# A nanobody against a pentatricopeptide repeat protein

The surface this nanobody covers is mostly helical, with an exposed tryptophan set among methionines and charged side chains. It belongs to a pentatricopeptide repeat-containing protein from flowering plants.

Target sequence: MASKGMSPNATSYNLFFRVFSWSNDLRNSWDFYGRMMDAGCLPNTQSCMFLIKLFKRNEKVEMALQLWNDMVEKGFGSYILVSDVLFDLLCDMGKLVEAEKCFLQMVEKGQKPSNVSFRRIKVLMELAKKHDAIQNLSEKMAIFGSSIRAPESMDEKECSDPVPSL

Starting nanobody: EVQLVESGGGLVQPGGSLRLSCAASGFYFRLYDMSWVRQAPGKGLEWVATINFVTGKTDYVDSVKGRFTISRDNAKKSLYLQMNSLRAEDTAVYYCAKIDVVTRGVDYRGQGTLVTVSS

Predicted starting complex, target first:
Amino acid sequence: MASKGMSPNATSYNLFFRVFSWSNDLRNSWDFYGRMMDAGCLPNTQSCMFLIKLFKRNEKVEMALQLWNDMVEKGFGSYILVSDVLFDLLCDMGKLVEAEKCFLQMVEKGQKPSNVSFRRIKVLMELAKKHDAIQNLSEKMAIFGSSIRAPESMDEKECSDPVPSL
Amino acid sequence: EVQLVESGGGLVQPGGSLRLSCAASGFYFRLYDMSWVRQAPGKGLEWVATINFVTGKTDYVDSVKGRFTISRDNAKKSLYLQMNSLRAEDTAVYYCAKIDVVTRGVDYRGQGTLVTVSS
Repeated sequence: MASKGMSPNATSYNLFFRVFSWSNDLRNSWDFYGRMMDAGCLPNTQSCMFLIKLFKRNEKVEMALQLWNDMVEKGFGSYILVSDVLFDLLCDMGKLVEAEKCFLQMVEKGQKPSNVSFRRIKVLMELAKKHDAIQNLSEKMAIFGSSIRAPESMDEKECSDPVPSL
Repeated sequence: EVQLVESGGGLVQPGGSLRLSCAASGFYFRLYDMSWVRQAPGKGLEWVATINFVTGKTDYVDSVKGRFTISRDNAKKSLYLQMNSLRAEDTAVYYCAKIDVVTRGVDYRGQGTLVTVSS
């Protein structure tokens, strides 16, 4: 995939992310993500899941957070599906401040974090004696207790146009 | 193709200031840690400063702490180094460097800009 005469389209990007995930190819995954974002072509949920799982496997907290920040800023992918993997990574790596921030970002976007992720974060916060944070997150979750939301479209913002030839 | 073009070097007296700029192209600038490295006459490369792409957190070699400030503007795809209280030992060619996400070493660097600190 080194040709400079043809840029991949959205379908091709997804196939490459699948291959890079299977081969544990962090460098190419990051380069292709950058190419996709630079071209204004937003990843779909499937691409986000290949990326976040690859980052989790390699314990790349900063890459996972950057993907998440881009998803929140540009509105692509599934917050629900990606957040489960992201929170596992952040909790595995002891990144409680970052987990709290991402949790609150989801709440601000009207998306409910999973109960599994919330319980895991809460256990770790209890061990770290962060009782004020636990109270804040519990209050936010209580607001969602009986909410019914339409499913987030996984691919609403998928790039549908071929990337212009360079 | 990755390109990094440094500018803002020149001759300055001890105690003076310079601001270096680096224009980046050919990659999605905001996804990478960026650094300044320098090479004094007859010496090897020395790391000067790094700015983290996620948090903006900065780190510096001890000899420049408190005097130099690295910053970036992701919208302009530009990296900066504000150099204050310059000393003769700061004389070097300064390079803008893109940091590899796997090795954490210099992936690409520019042609450099010469800073000369002399009376």

All structures and binding outcomes here are computed, with nothing measured at the bench. Residues are numbered sequentially along each chain, not by an antibody scheme. Each step makes one substitution in the incumbent, the best design so far.

## CDR1 and CDR2 around the target's W30 and E62

The binder's Y32, in CDR1, rests against the target's W30. Is the Y32M variant predicted to bind more strongly than the incumbent? No, far more weakly. No reliable binding pose emerges, so any reason is a guess, but flexible methionine may be a poor stand-in for a flat ring.

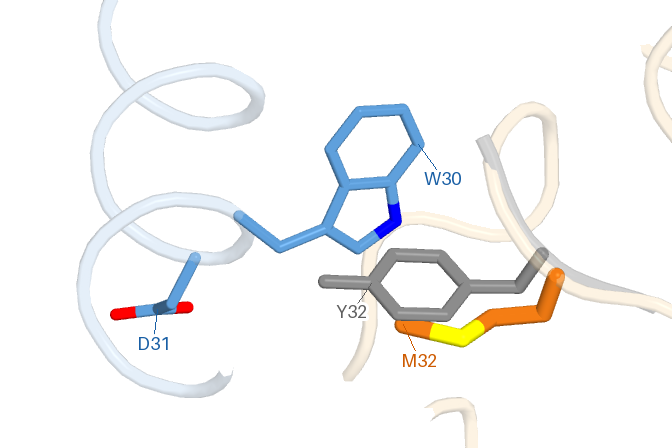
Y32M beside the target's W30 and D31, with the old side chain gray, the new one orange and target residues blue. Only one of the repeated predictions is pictured each time, with dashes for its possible hydrogen bonds; some don't hold up in repeat predictions, and the text doesn't count them.

In CDR2, F53 lies against the target's W30, E62 and Q66. Is predicted binding enhanced by F53L? No, it is greatly diminished, and the nanobody cannot be placed with confidence. Leucine is also hydrophobic, which suggests that the ring's size and shape matter.

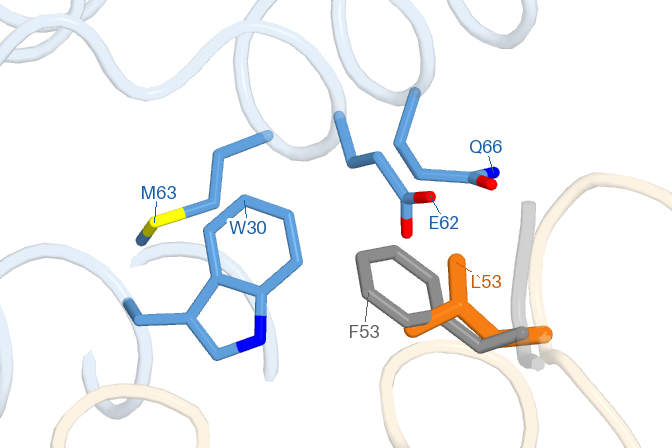
F53L with the target's W30, E62, M63 and Q66.

Y32L puts a branched aliphatic group where tyrosine meets the target's W30. What does it do to the modelled strength of the complex? It weakens it severely, leaving no trustworthy pose. As with methionine, hydrophobicity alone seems unable to replace tyrosine.

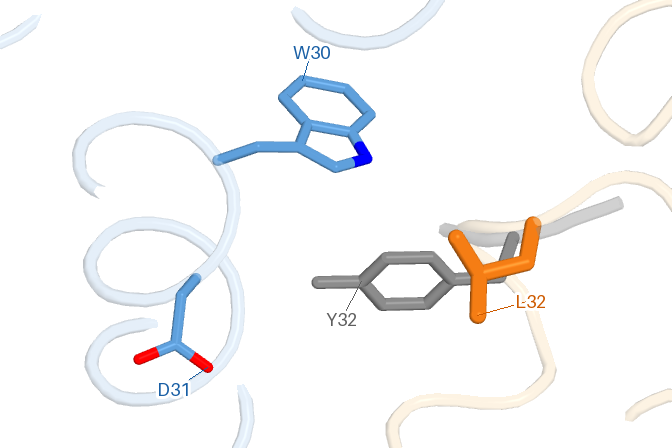
Y32L next to the target's W30 and D31.

The binder's N52, in CDR2, hydrogen-bonds to the target's E62. Is expected binding up, down or flat after N52Y? Down. The tyrosine finds no stable partner, and the binder's F53 and D33 lose touch with E62. Parting D33 from a like charge apparently does not repay the lost hydrogen bond and packing.

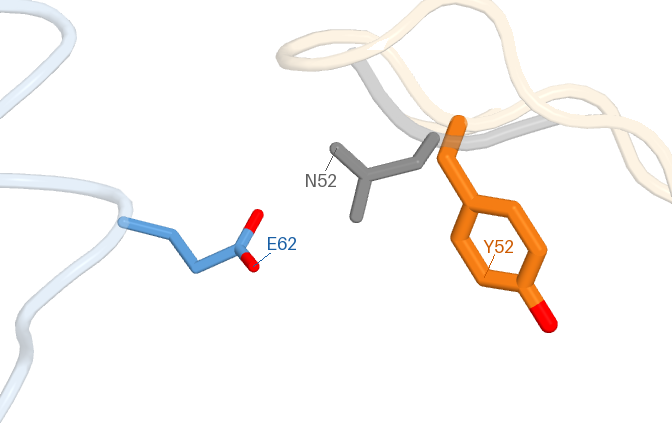
N52Y and the target's E62.

F53N swaps the ring lying on the target's W30, E62 and Q66 for a small amide. At a best estimate, does that strengthen, weaken or preserve binding? It weakens it sharply, by this estimate. There is no dependable pose to inspect, but asparagine probably offers too little nonpolar surface.

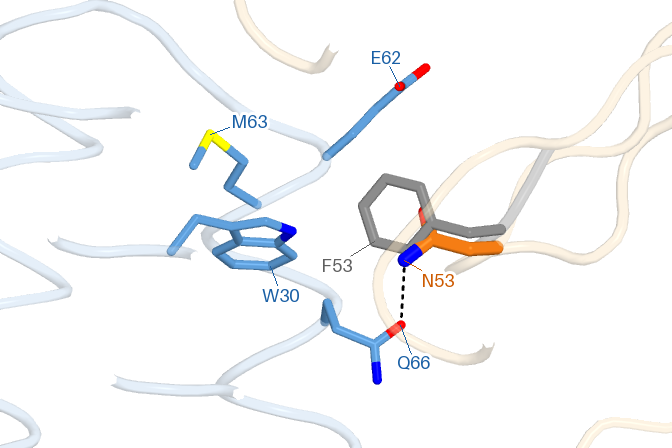
F53N among the target's W30, E62, M63 and Q66.

F53H puts an imidazole where phenylalanine touches those same residues. Does it make the nanobody a weaker binder in the prediction? Yes, much weaker, again without a settled pose. A smaller, more polar ring appears not to do phenylalanine's job.

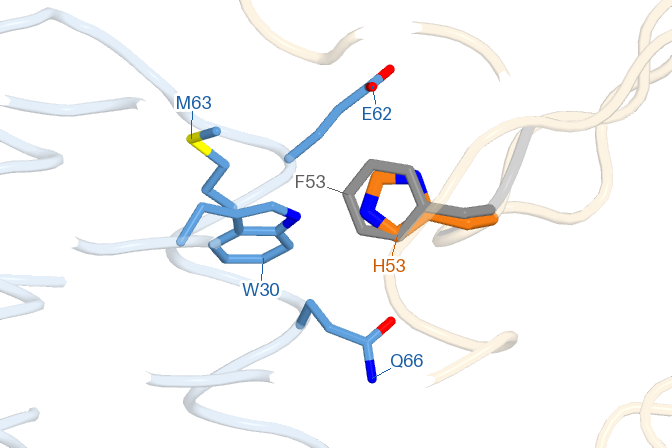
F53H near the target's W30, E62, M63 and Q66.

## CDR3 by the target's R27, CDR1 by its G34

The binder's V102, in CDR3, leans on the target's R27. Is the V102W variant a stronger predicted binder than the incumbent? No, about equivalent, so valine stays. Tryptophan reaches the target's L26 and M63 as well as R27, but CDR1 contacts shift. The binder's Y28 gains the target's D70 and its R30 nears the like-charged K74, while L31 and Y32 lose contacts with the target's W30. Gains and losses may cancel.

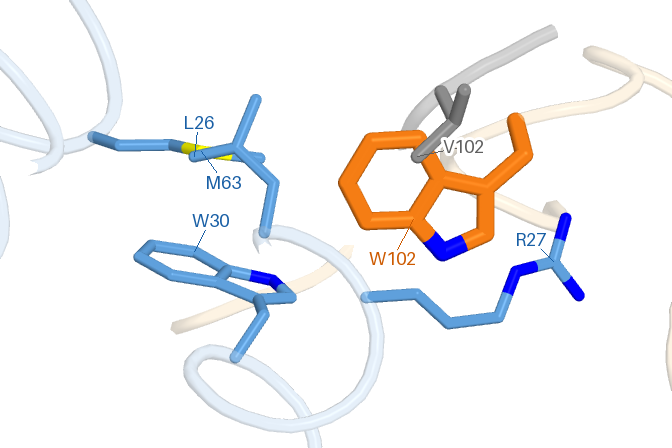
V102W with the target's L26, R27, W30 and M63.

In CDR1, Y28 lies across the target's G34, M37 and D38. Is computed binding enhanced by Y28S? Yes, greatly, and this variant becomes the incumbent. Serine gives up M37 but sits against G34, hydrogen-bonding to its backbone and to D38. Glycine leaves the helix backbone accessible, which probably suits a short polar side chain.

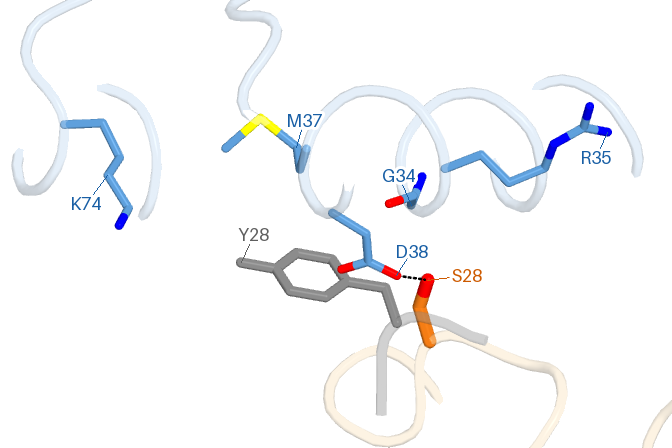
Y28S with the target's G34, R35, M37, D38 and K74.

The binder's L31 nestles among the target's W30, Y33 and Q66, and its backbone hydrogen-bonds to W30. What does L31G do to the predicted strength of the complex? It weakens it greatly. That backbone bond survives, but the packing vanishes, as does the bond from the binder's S28 to the target's G34. Leucine likely both fills this site and steadies CDR1.

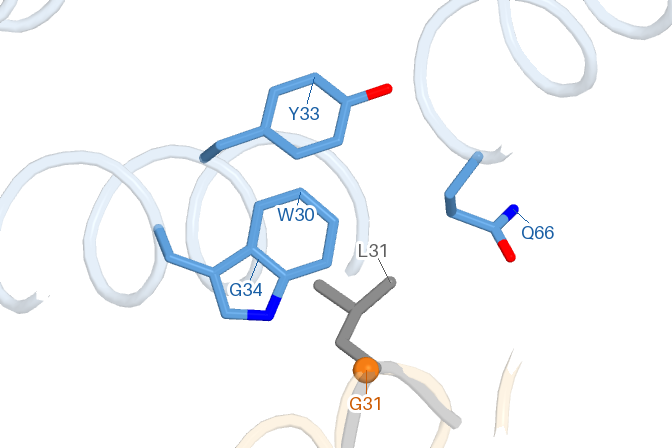
L31G beside the target's W30, Y33, G34 and Q66.

V102G removes the CDR3 side chain that leans on the target's R27. Up, down or flat: where does modelled binding go? Down. Glycine only grazes the target's K60, although the binder's D107 gains a salt bridge with R27. Lost bulk or a looser loop could be responsible.

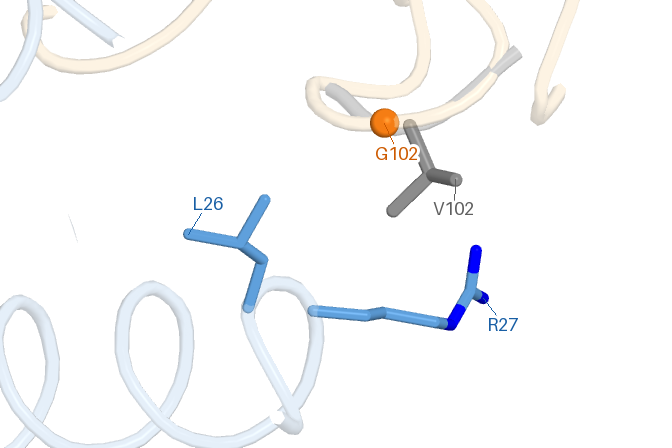
V102G near the target's L26 and R27.

## The loops facing the target's E62 and R27

F53N now comes on top of Y28S, again replacing the ring against the target's W30, E62 and Q66. Would you estimate that it strengthens, weakens or preserves binding? It weakens it, by this estimate, though less drastically than before. Asparagine merely brushes Q66, supporting the idea that the ring's packing is what matters.

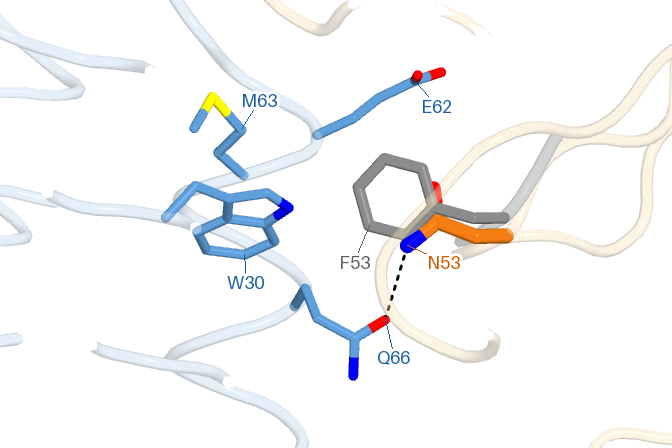
F53N with the target's W30, E62, M63 and Q66.

In CDR3, D100 forms a salt bridge with the target's R27. Does D100A make a weaker binder? No, predicted binding is essentially unchanged, and the incumbent stays. Alanine makes no lasting contact and the binder's V102 leaves R27, but its D107 takes up a salt bridge with that arginine, perhaps compensating.

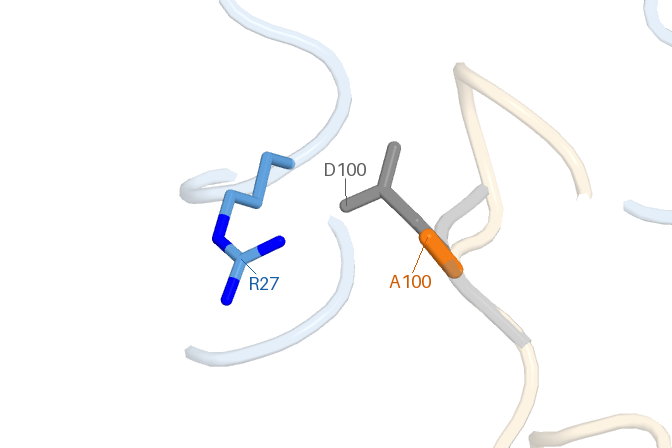
D100A and the target's R27.

The binder's V54, in CDR2, touches the target's E62. Is the V54P variant expected to bind more strongly than the incumbent? No, more weakly. Proline still touches E62, so the contacts do not explain the loss. Its constrained backbone may fit the loop poorly.

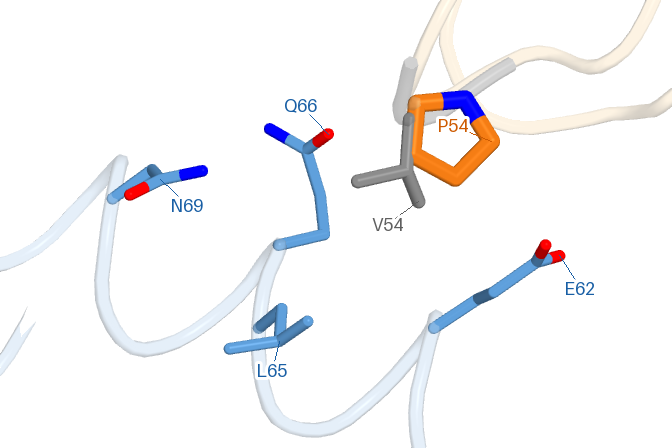
V54P with the target's E62, L65, Q66 and N69.

T103, in CDR3, only skims the target's R27. Is modelled binding enhanced by T103D? No, it is essentially unaltered, and threonine stays. Aspartate forms a salt bridge with R27, and the binder's D100 also settles against that arginine. The new charge pair may only just repay the cost of shedding water.

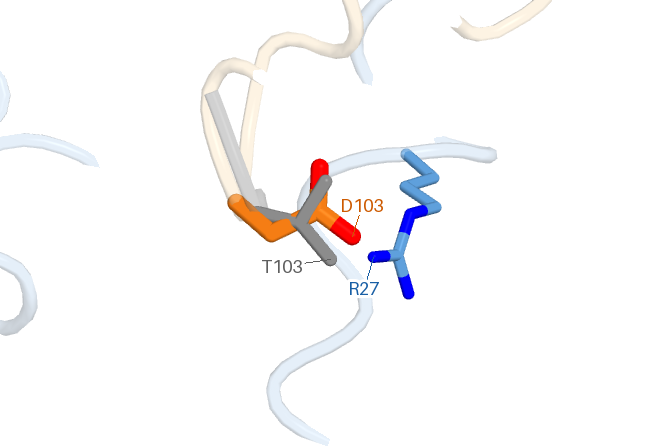
T103D beside the target's R27.

## Across the helical face

The binder's S28 sits against the target's G34, hydrogen-bonding to its backbone and to D38. What does S28Q do to the computed strength of the complex? It weakens it greatly. Glutamine keeps the G34 packing and the D38 bond but loses the backbone bond. Tyrosine lacked that bond too, suggesting that serine's short reach is the advantage.

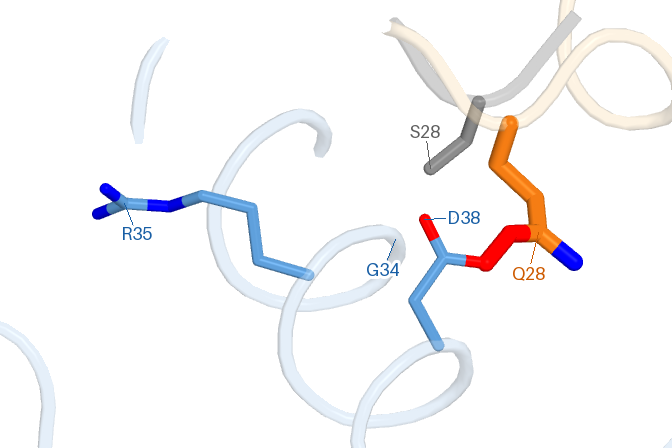
S28Q with the target's G34, R35 and D38.

D100W replaces the aspartate paired with the target's R27 with a large aromatic group. Is predicted binding up, down or flat? Up, and the substitution joins Y28S in the incumbent. Tryptophan lies against the target's L26, R27, W30 and M63. The binder's D107 pairs with R27 while V102 leaves it, but alanine produced those shifts without a gain, so the added packing is the likelier cause.

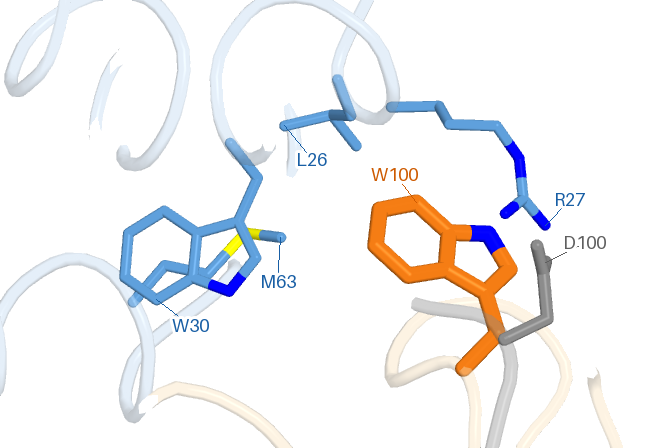
D100W among the target's L26, R27, W30 and M63.

F53R brings a positive charge to where phenylalanine meets the target's W30, E62 and Q66. Is the best estimate that it strengthens, weakens or preserves binding? It weakens it severely, by this estimate. Arginine forms a salt bridge with E62 and a hydrogen bond to Q66, but abandons W30. The binder's N52 and V54 also lose E62, and its V102 loses the target's L26. The new polar links apparently cannot cover those losses.

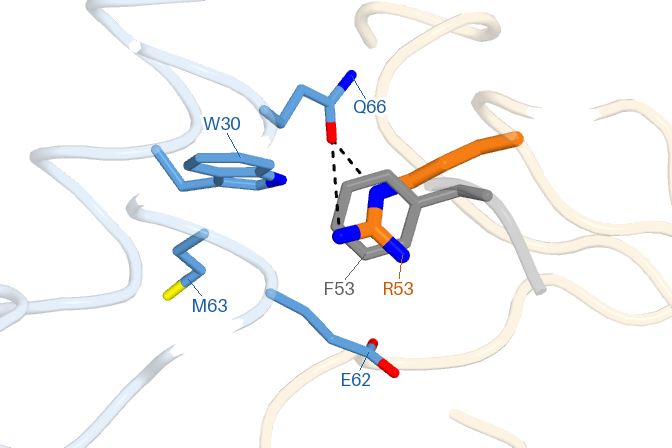
F53R with the target's W30, E62, M63 and Q66.

The binder's R30, in CDR1, forms a salt bridge with the target's D70. Does R30W make the nanobody a weaker predicted binder? Yes, weaker. The new tryptophan spreads over the target's M37, Q66 and D70 and hydrogen-bonds to D38, yet a positive charge seems to be worth more beside this acidic patch.

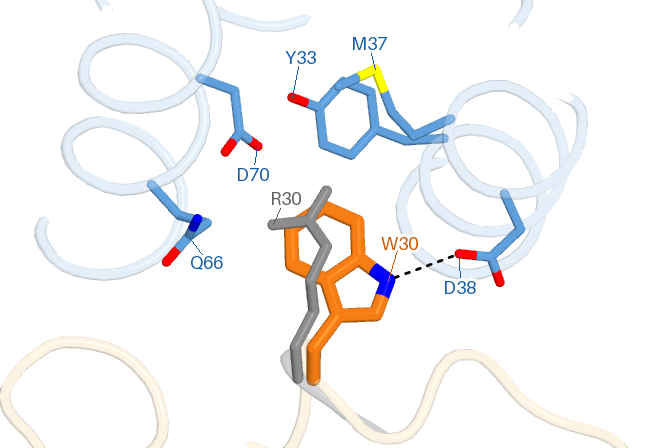
The binder's R30W with the target's Y33, M37, D38, Q66 and D70.

## The interface as a whole

The best design overall is Y28S+D100W, predicted to bind far better than the starting nanobody and modelled in a confident pose.

Its sequence: EVQLVESGGGLVQPGGSLRLSCAASGFSFRLYDMSWVRQAPGKGLEWVATINFVTGKTDYVDSVKGRFTISRDNAKKSLYLQMNSLRAEDTAVYYCAKIWVVTRGVDYRGQGTLVTVSS

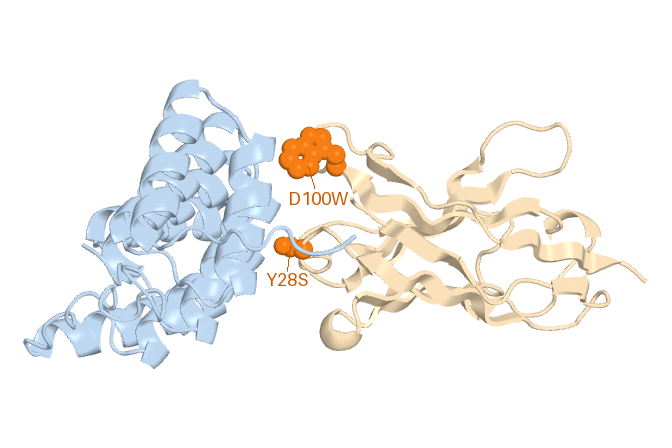
The whole final complex, with the target pale blue, the binder pale orange and the side chains from Y28S+D100W as orange spheres.

The predictions favor a binder that surrounds the target's W30 with well-fitted hydrophobic and aromatic side chains: leucine at 31, tyrosine at 32, phenylalanine at 53 and tryptophan at 100. Around that core, they favor a small serine at 28 to bond with the target's G34 backbone and D38, arginine at 30 for its D70, and asparagine at 52 for its E62. The target's R27 can pair with the binder's D107, which leaves position 100 free for packing.

They disfavor aliphatic replacements at 32; smaller, polar or charged ones at 53; larger side chains at 28 or 52; glycine at 31 or 102; and proline at 54. Extra bulk at 102 or an extra acid at 103 brings no predicted gain, so each new contact is best weighed against what it displaces.